Side-chain changes in a minibinder against a Streptomyces DUF7352 protein

The target is a DUF7352 domain-containing protein from Streptomyces, possibly just one domain of it: MVVVADVTGQIFRYEVPVDDRWHEIAGCSTPLHVDCRDPWTVEFWAWQREDLPARRYRVFGTGQPIPDGTHYRGTTIAPGGQLVWHLIEQP

The starting binder, 93 residues long: GKYEKDATIKKGEGLRVALIIFAAIKNYSSNASVEVTVTDKNGTETTITASNLKDDSFQKQVLQQASKFEKGDVYTFKVKVGDDEYNIKITIE

Structure prediction before any mutation:
Amino acid sequence: MVVVADVTGQIFRYEVPVDDRWHEIAGCSTPLHVDCRDPWTVEFWAWQREDLPARRYRVFGTGQPIPDGTHYRGTTIAPGGQLVWHLIEQP
Amino acid sequence: GKYEKDATIKKGEGLRVALIIFAAIKNYSSNASVEVTVTDKNGTETTITASNLKDDSFQKQVLQQASKFEKGDVYTFKVKVGDDEYNIKITIE
């Protein structure tokens, strides 16, 4: 019997509004990929992990000061190519 | 042409200022040059220019202007690109 490596999770899409606010998102791993198909909202994909508590996410623009003690999670270019968003996690 | 837009945002929503400006000019090439004149409630003007819309310093300067906004204030952004002028009035609530 060949044992295929267990793939026991699902990858779901999560959203973070571009609004200068921290947003709690629970039940997922850290982001695997970040994208932006609507300039007002940053998307990320992550493993579904219902056992994990909320993490706080906020979108920053290029050149905007980012608080110390935070974690970079990805960069994406908004539709049209003129705006660049950075997804930041606060522990 | 000349165009007008009114918008309302909350204090601290500087990214939404950038979004409103770039939504107005979304059909221009990212290589287009742009001039933005910001007029505050007292009539004081600040001018931001960029040789192309992808210039990171352009977005940074827009966000720096937005960081100065105070609740109750009105700011006017005159955005000149190509043959067009967009007058965007932003009220801070």

The site consists mostly of target loops, with a few strand residues. Val18, Pro39, Trp40, Leu83 and Trp85 offer a hydrophobic surface, accompanied by charged Asp19, Asp20 and Arg21 and polar Thr62 and Gln82. The binder meets it mainly through its first helix, with help from the second helix and loops.

All structures and outcomes here are predictions from a model, and none has been checked by experiment. Each candidate makes one change to the binder and is compared with the parent sequence, meaning the best design so far.

What does Arg16Leu do in the binder's first helix?

Result: The candidate scores below the parent sequence. Arg16 hydrogen-bonds to the backbone of target Val18 and lies against Asp19 and Trp40. A leucine side chain cannot donate that bond, which may be why the model finds no reliable binding position.

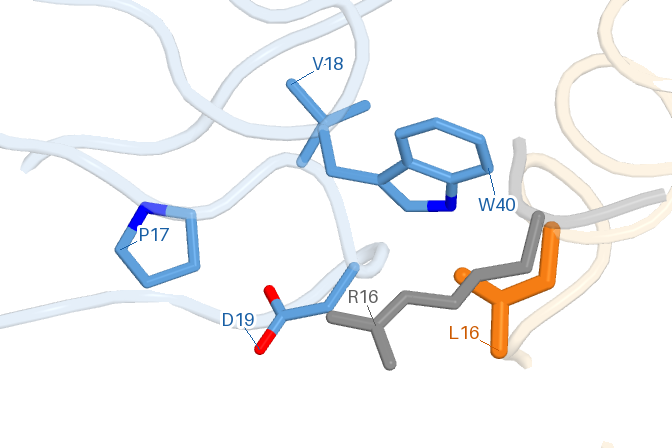
Arg16Leu, with the old side chain gray, the new one orange, and target Pro17, Val18, Asp19 and Trp40 blue. Here and below, any dashes link polar atoms that lie close in one sampled model; some don't hold up in repeat predictions, and the text doesn't count them.

How does Lys60Leu, in the second helix, fare?

Result: Predicted affinity falls sharply. Lys60 only grazes target Gly63, yet with leucine the binder's placement becomes uncertain. So faint a contact does not explain the size of the loss.

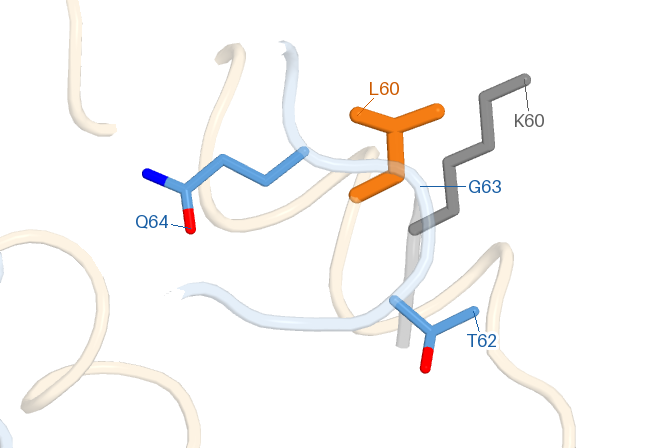
Lys60Leu beside target Thr62, Gly63 and Gln64.

What happens with Leu19Thr in the first helix?

Result: The binder is much less likely to bind, by the model. Leu19 nestles among target Val18, Pro39, Trp40, Leu83 and Trp85. Threonine is shorter and carries a hydroxyl, so it probably underfills this hydrophobic patch while burying a polar group.

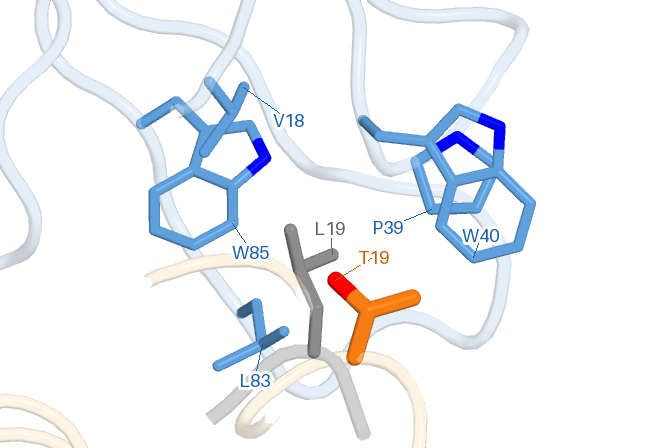
Leu19Thr among target Val18, Pro39, Trp40, Leu83 and Trp85.

And Leu19Ile at the same position?

Result: It scores far below the parent sequence, with no convincing complex. Isoleucine matches leucine in size and hydrophobicity but branches closer to the backbone. The patch around target Trp40 and Trp85 therefore seems sensitive to shape, though isoleucine may also suit the helix less well.

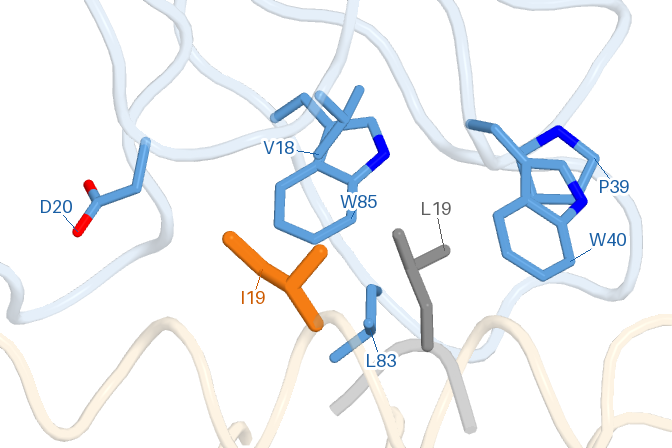
Leu19Ile with target Val18, Asp20, Pro39, Trp40, Leu83 and Trp85.

What comes of Tyr28Phe, in a binder loop?

Result: Predicted affinity rises, and the change enters the parent sequence. Tyr28 hardly reaches target Gln82, whereas Phe28 rests against it. Removing the hydroxyl while keeping the ring may let the side chain settle closer.

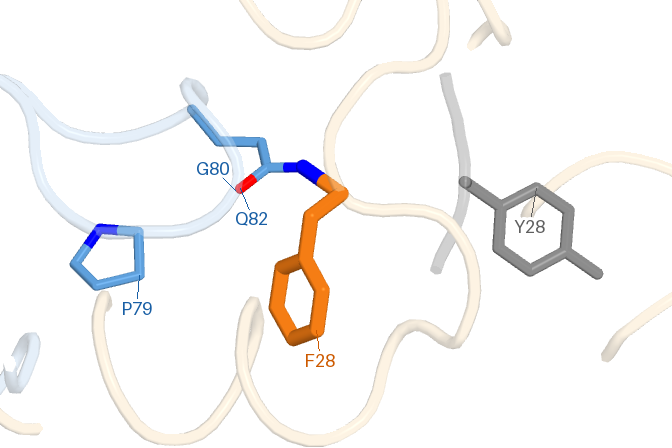
Tyr28Phe near target Pro79, Gly80 and Gln82, with the old binder overlaid on the new pose.

How does the first helix take Leu19Phe?

Result: The candidate scores far below its parent, and the model cannot place it reliably. Phenylalanine is hydrophobic, but its broad, rigid ring probably fits poorly where leucine meets target Pro39, Trp40 and Trp85.

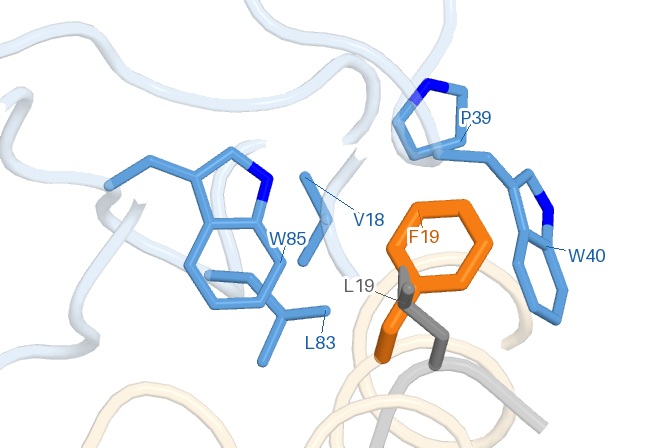
Leu19Phe overlaid on the parent's pose, with target Val18, Pro39, Trp40, Leu83 and Trp85.

What about Phe22Asn, one helical turn along?

Result: There is a large fall in predicted affinity. Phe22 lies against target Gln82 and Leu83. Small, polar asparagine presumably cannot cover the surface that the ring does, and no dependable complex emerges.

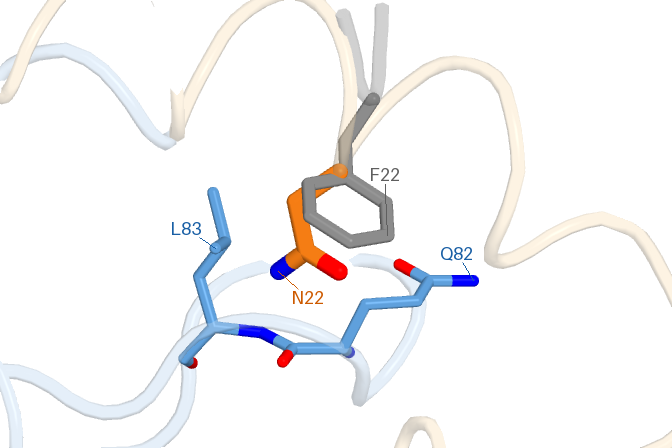
Phe22Asn overlaid on the parent's pose, beside target Gln82 and Leu83.

Where does Gln59Tyr, in the second helix, rank?

Result: It scores far below the parent sequence. There, Gln59 makes light contact with target Gly61, Thr62 and the stretch from Gln82 to Trp85. A flexible amide may slip between these neighbours where a bulky ring cannot, although the tyrosine complex is too uncertain to confirm this.

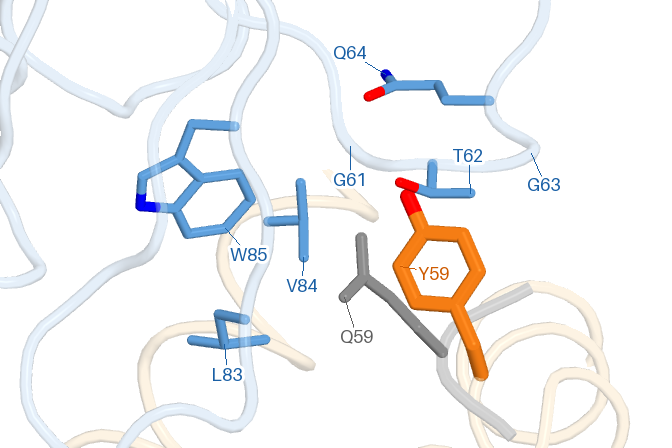
Gln59Tyr with target Gly61 to Gln64 and Leu83 to Trp85.

What is the effect of Glu13Leu, in the loop before the first helix?

Result: By the model, binding becomes much less likely. Glu13 leans on target Arg21 and forms a salt bridge with it. Leucine has no charge to offer the arginine, a plausible reason why the binder loses its well-defined position.

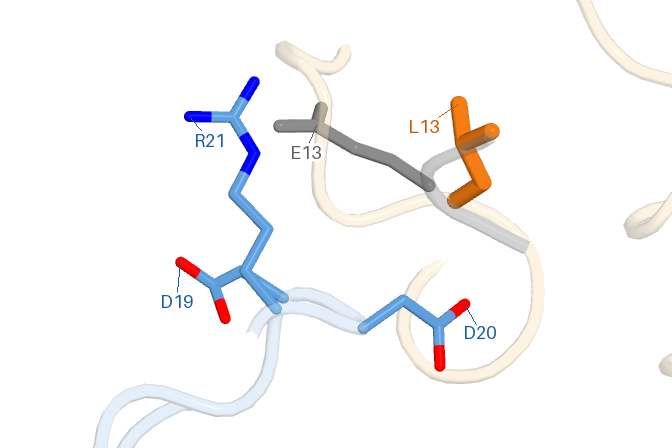
Glu13Leu beside target Asp19, Asp20 and Arg21.

How does the loop change Leu53Asn compare?

Result: Predicted affinity falls steeply, and the docking becomes doubtful. Leu53 only brushes target Gln82 in the parent, so the contacts explain little. The leucine might also support the binder's own fold.

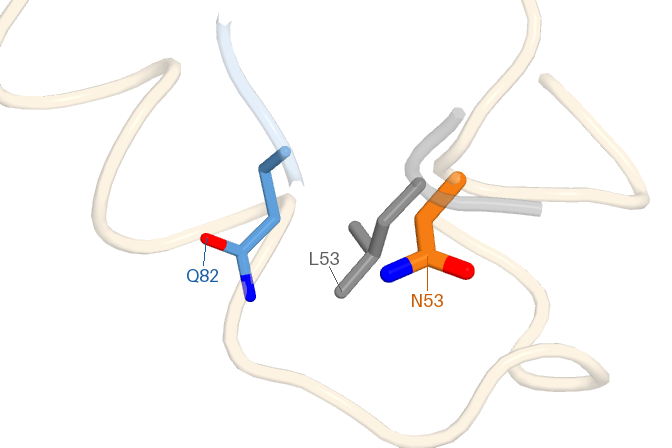
Leu53Asn overlaid on the parent's pose, next to target Gln82.

What follows from Leu19Ala in the first helix?

Result: This candidate is far less likely to bind, by the model. A lone methyl group probably leaves a gap where leucine meets target Val18, Pro39, Trp40, Leu83 and Trp85. Together with the threonine, isoleucine and phenylalanine results, this suggests that both the size and the shape of leucine matter.

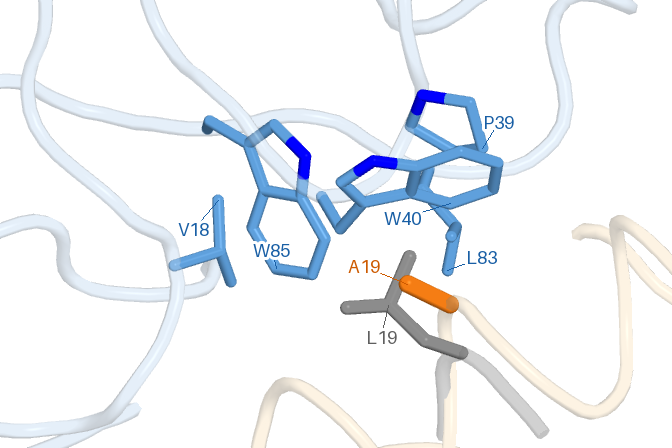
Leu19Ala among target Val18, Pro39, Trp40, Leu83 and Trp85.

What does Lys11Leu, in the loop after the first strand, do?

Result: It scores below the parent sequence and is not docked with confidence. Lys11 has only marginal contact with target Arg21, which does not account for the drop. A polar residue may simply suit this loop better.

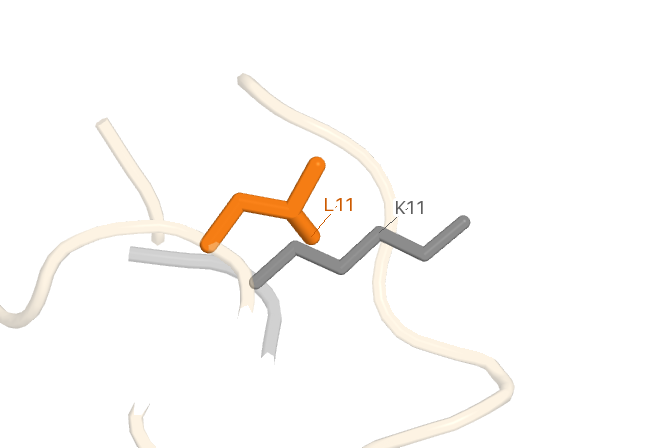
Lys11Leu, with no target residue near enough to draw.

How does Ile20Met fare in the first helix?

Result: Predicted affinity falls a long way. Ile20 just skims target Trp40, and the methionine version has no trustworthy placement to compare. The contacts leave this result unexplained.

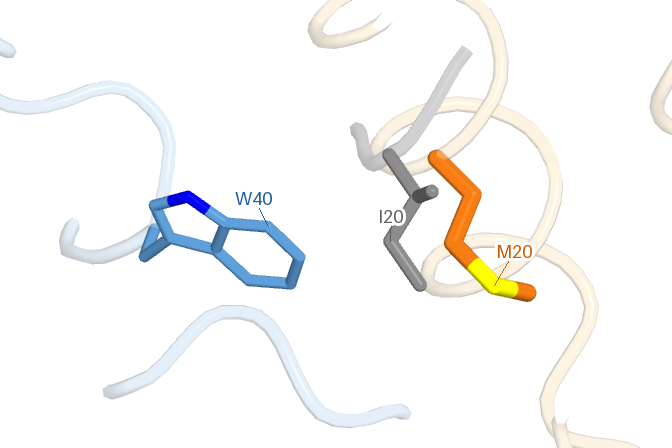
Ile20Met beside target Trp40.

And Ala23Met, a turn further on?

Result: The candidate scores above its parent, so Met23 is carried forward with Phe28. Ala23 has no consistent contact with the target, while methionine lightly touches Pro39 and Trp40. Its longer, flexible side chain probably extends the binder's coverage of the hydrophobic patch.

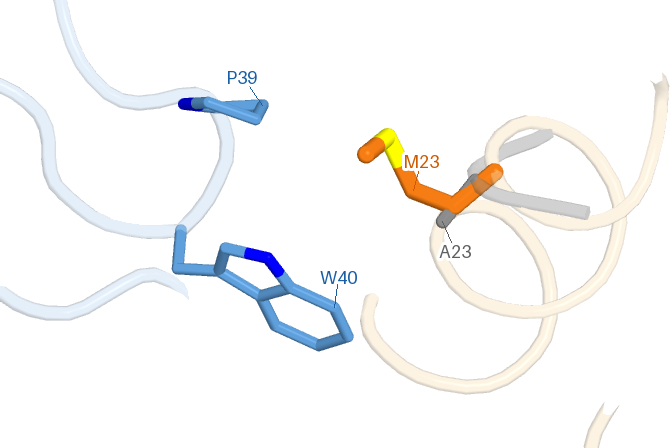
Ala23Met beside target Pro39 and Trp40.

What happens with Leu15Lys, near the start of the first helix?

Result: The model rates binding as much less likely. Leu15 sits against target Val18, Asp20, Val59, Phe60, Gln64 and Trp85, and its backbone hydrogen-bonds to Asp20. Lysine could in principle keep that bond, but burying its charge among largely nonpolar neighbours is probably costly.

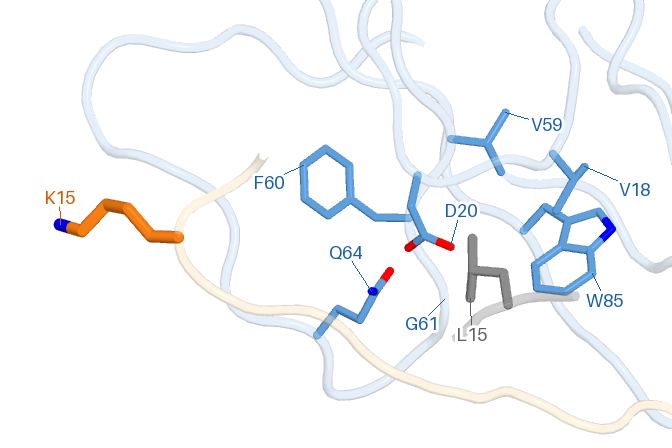
Leu15Lys overlaid on the parent's pose, with target Val18, Asp20, Val59, Phe60, Gln64 and Trp85.

Where does Phe22Thr, in the same helix, rank?

Result: It scores far below the parent sequence, without a settled binding position. Phe22 now covers target Gly80 as well as Gln82 and Leu83. Like asparagine, threonine seems too small and polar to stand in for the ring.

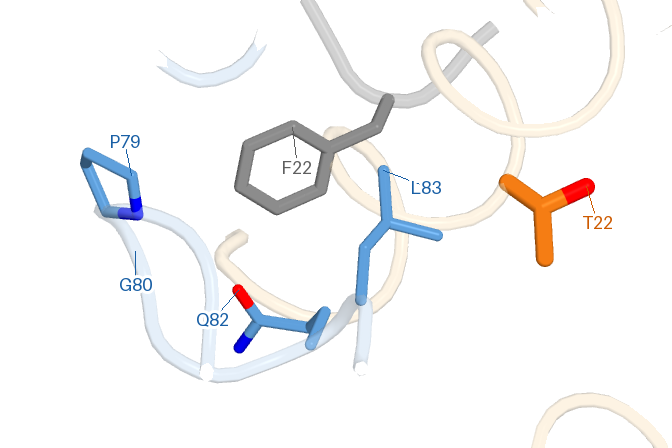
Phe22Thr overlaid on the parent's pose, near target Pro79, Gly80, Gln82 and Leu83.

What does Arg16Leu do now that the parent carries Met23 and Phe28?

Result: Predicted affinity falls again, this time sharply. Arg16 still bonds to the backbone of target Val18 and rests on Asp19 and Trp40. Losses in both backgrounds suggest that its long, charged side chain suits this spot better than leucine.

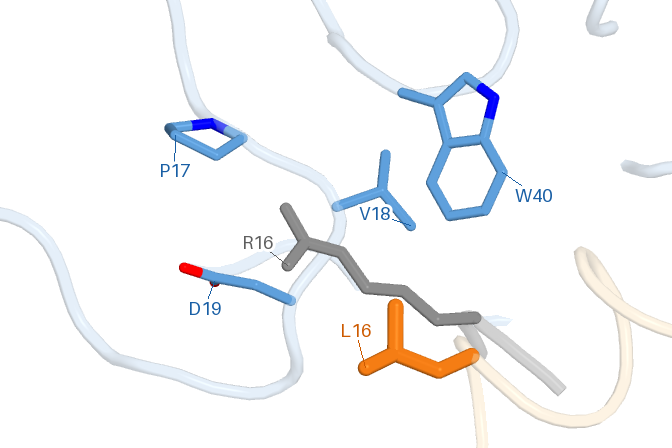
Arg16Leu with target Pro17, Val18, Asp19 and Trp40.

What comes of Phe58Trp in the second helix?

Result: The binder is more likely to bind, by the model, and Trp58 joins the parent sequence. Phe58 makes no lasting contact with the target, but the larger tryptophan ring reaches Leu83.

Other contacts shift too. Binder Phe22 gains target Pro39, and binder Asp56 hydrogen-bonds to target Thr62 and meets Val84. Meanwhile, binder Glu13 no longer packs against target Arg21, binder Leu15 leaves target Phe60, and binder Arg16 loses its bond to target Val18. The gain may reflect this rearrangement as well as the new ring contact.

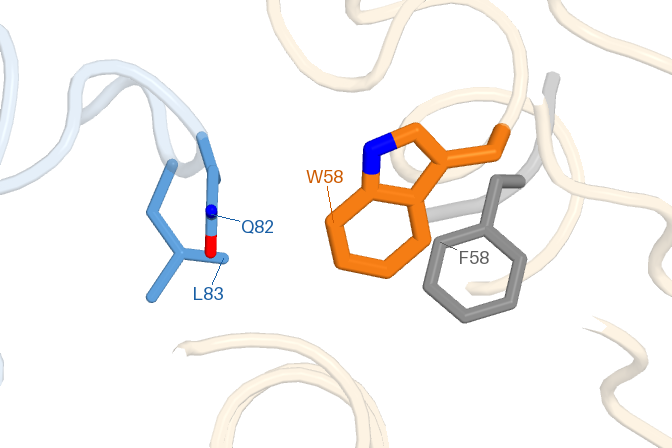
Phe58Trp beside target Gln82 and Leu83.

How does the first helix take Phe22Tyr?

Result: The candidate scores far below its parent, and its placement is unreliable. Phe22 fits against target Pro39, Gln82 and Leu83. Tyrosine adds only a hydroxyl, which may lack either room or a hydrogen-bond partner there.

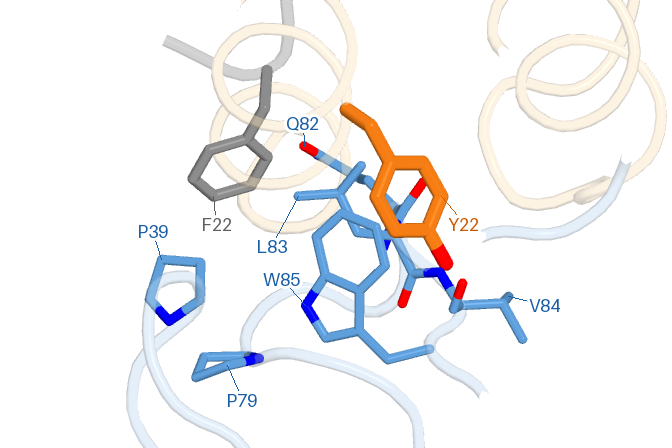
Phe22Tyr overlaid on the parent's pose, with target Pro39, Pro79 and Gln82 to Trp85.

The best design overall combines Ala23Met, Tyr28Phe and Phe58Trp. It scores far above the start, and its interface is predicted with confidence.

Its sequence is: GKYEKDATIKKGEGLRVALIIFMAIKNFSSNASVEVTVTDKNGTETTITASNLKDDSWQKQVLQQASKFEKGDVYTFKVKVGDDEYNIKITIE

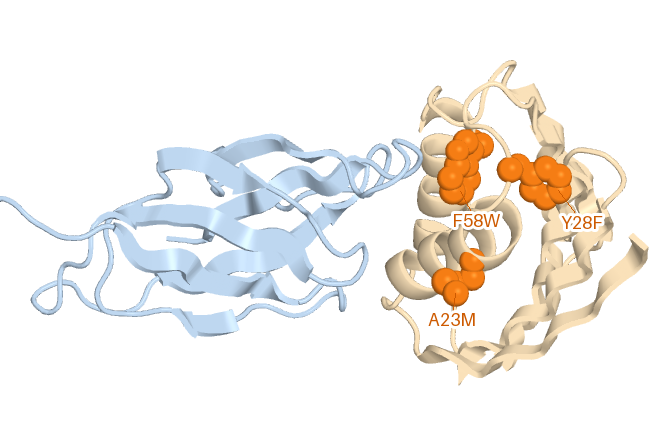
The final complex, with the target pale blue, the binder pale orange, and the Ala23Met, Tyr28Phe and Phe58Trp side chains as orange spheres.

What does this target want from a binder?

The predictions favor a helix that brings closely fitted nonpolar side chains to the target's Val18, Pro39, Trp40, Leu83 and Trp85. That means leucine at binder positions 15 and 19 and phenylalanine at 22. Around this core they favor methionine at 23 to reach target Trp40 and tryptophan at 58 to reach target Leu83. Phenylalanine is preferred to tyrosine at 28, although it is not among the main contacts of the final complex.

Polar contacts complete the modelled interface. The backbone of binder Gly14 and Leu15 bonds to target Asp20, binder Asp56 to target Thr62, and binder Gln59 to the backbone of target Val84. The predictions also prefer binder Glu13 and Arg16 to leucine, though both were compared before Phe58Trp altered their contacts.

They disfavor a charge at binder position 15, a different size or branching at 19, a polar group at 22, and tyrosine at 59. Light contact is no guarantee that a position is free to vary, since the replacements tried for binder Lys11, Ile20, Leu53 and Lys60 all lower predicted affinity. On balance, the predictions favor keeping the core and its polar neighbours intact while adding nonpolar contact from positions that fall just short of the target.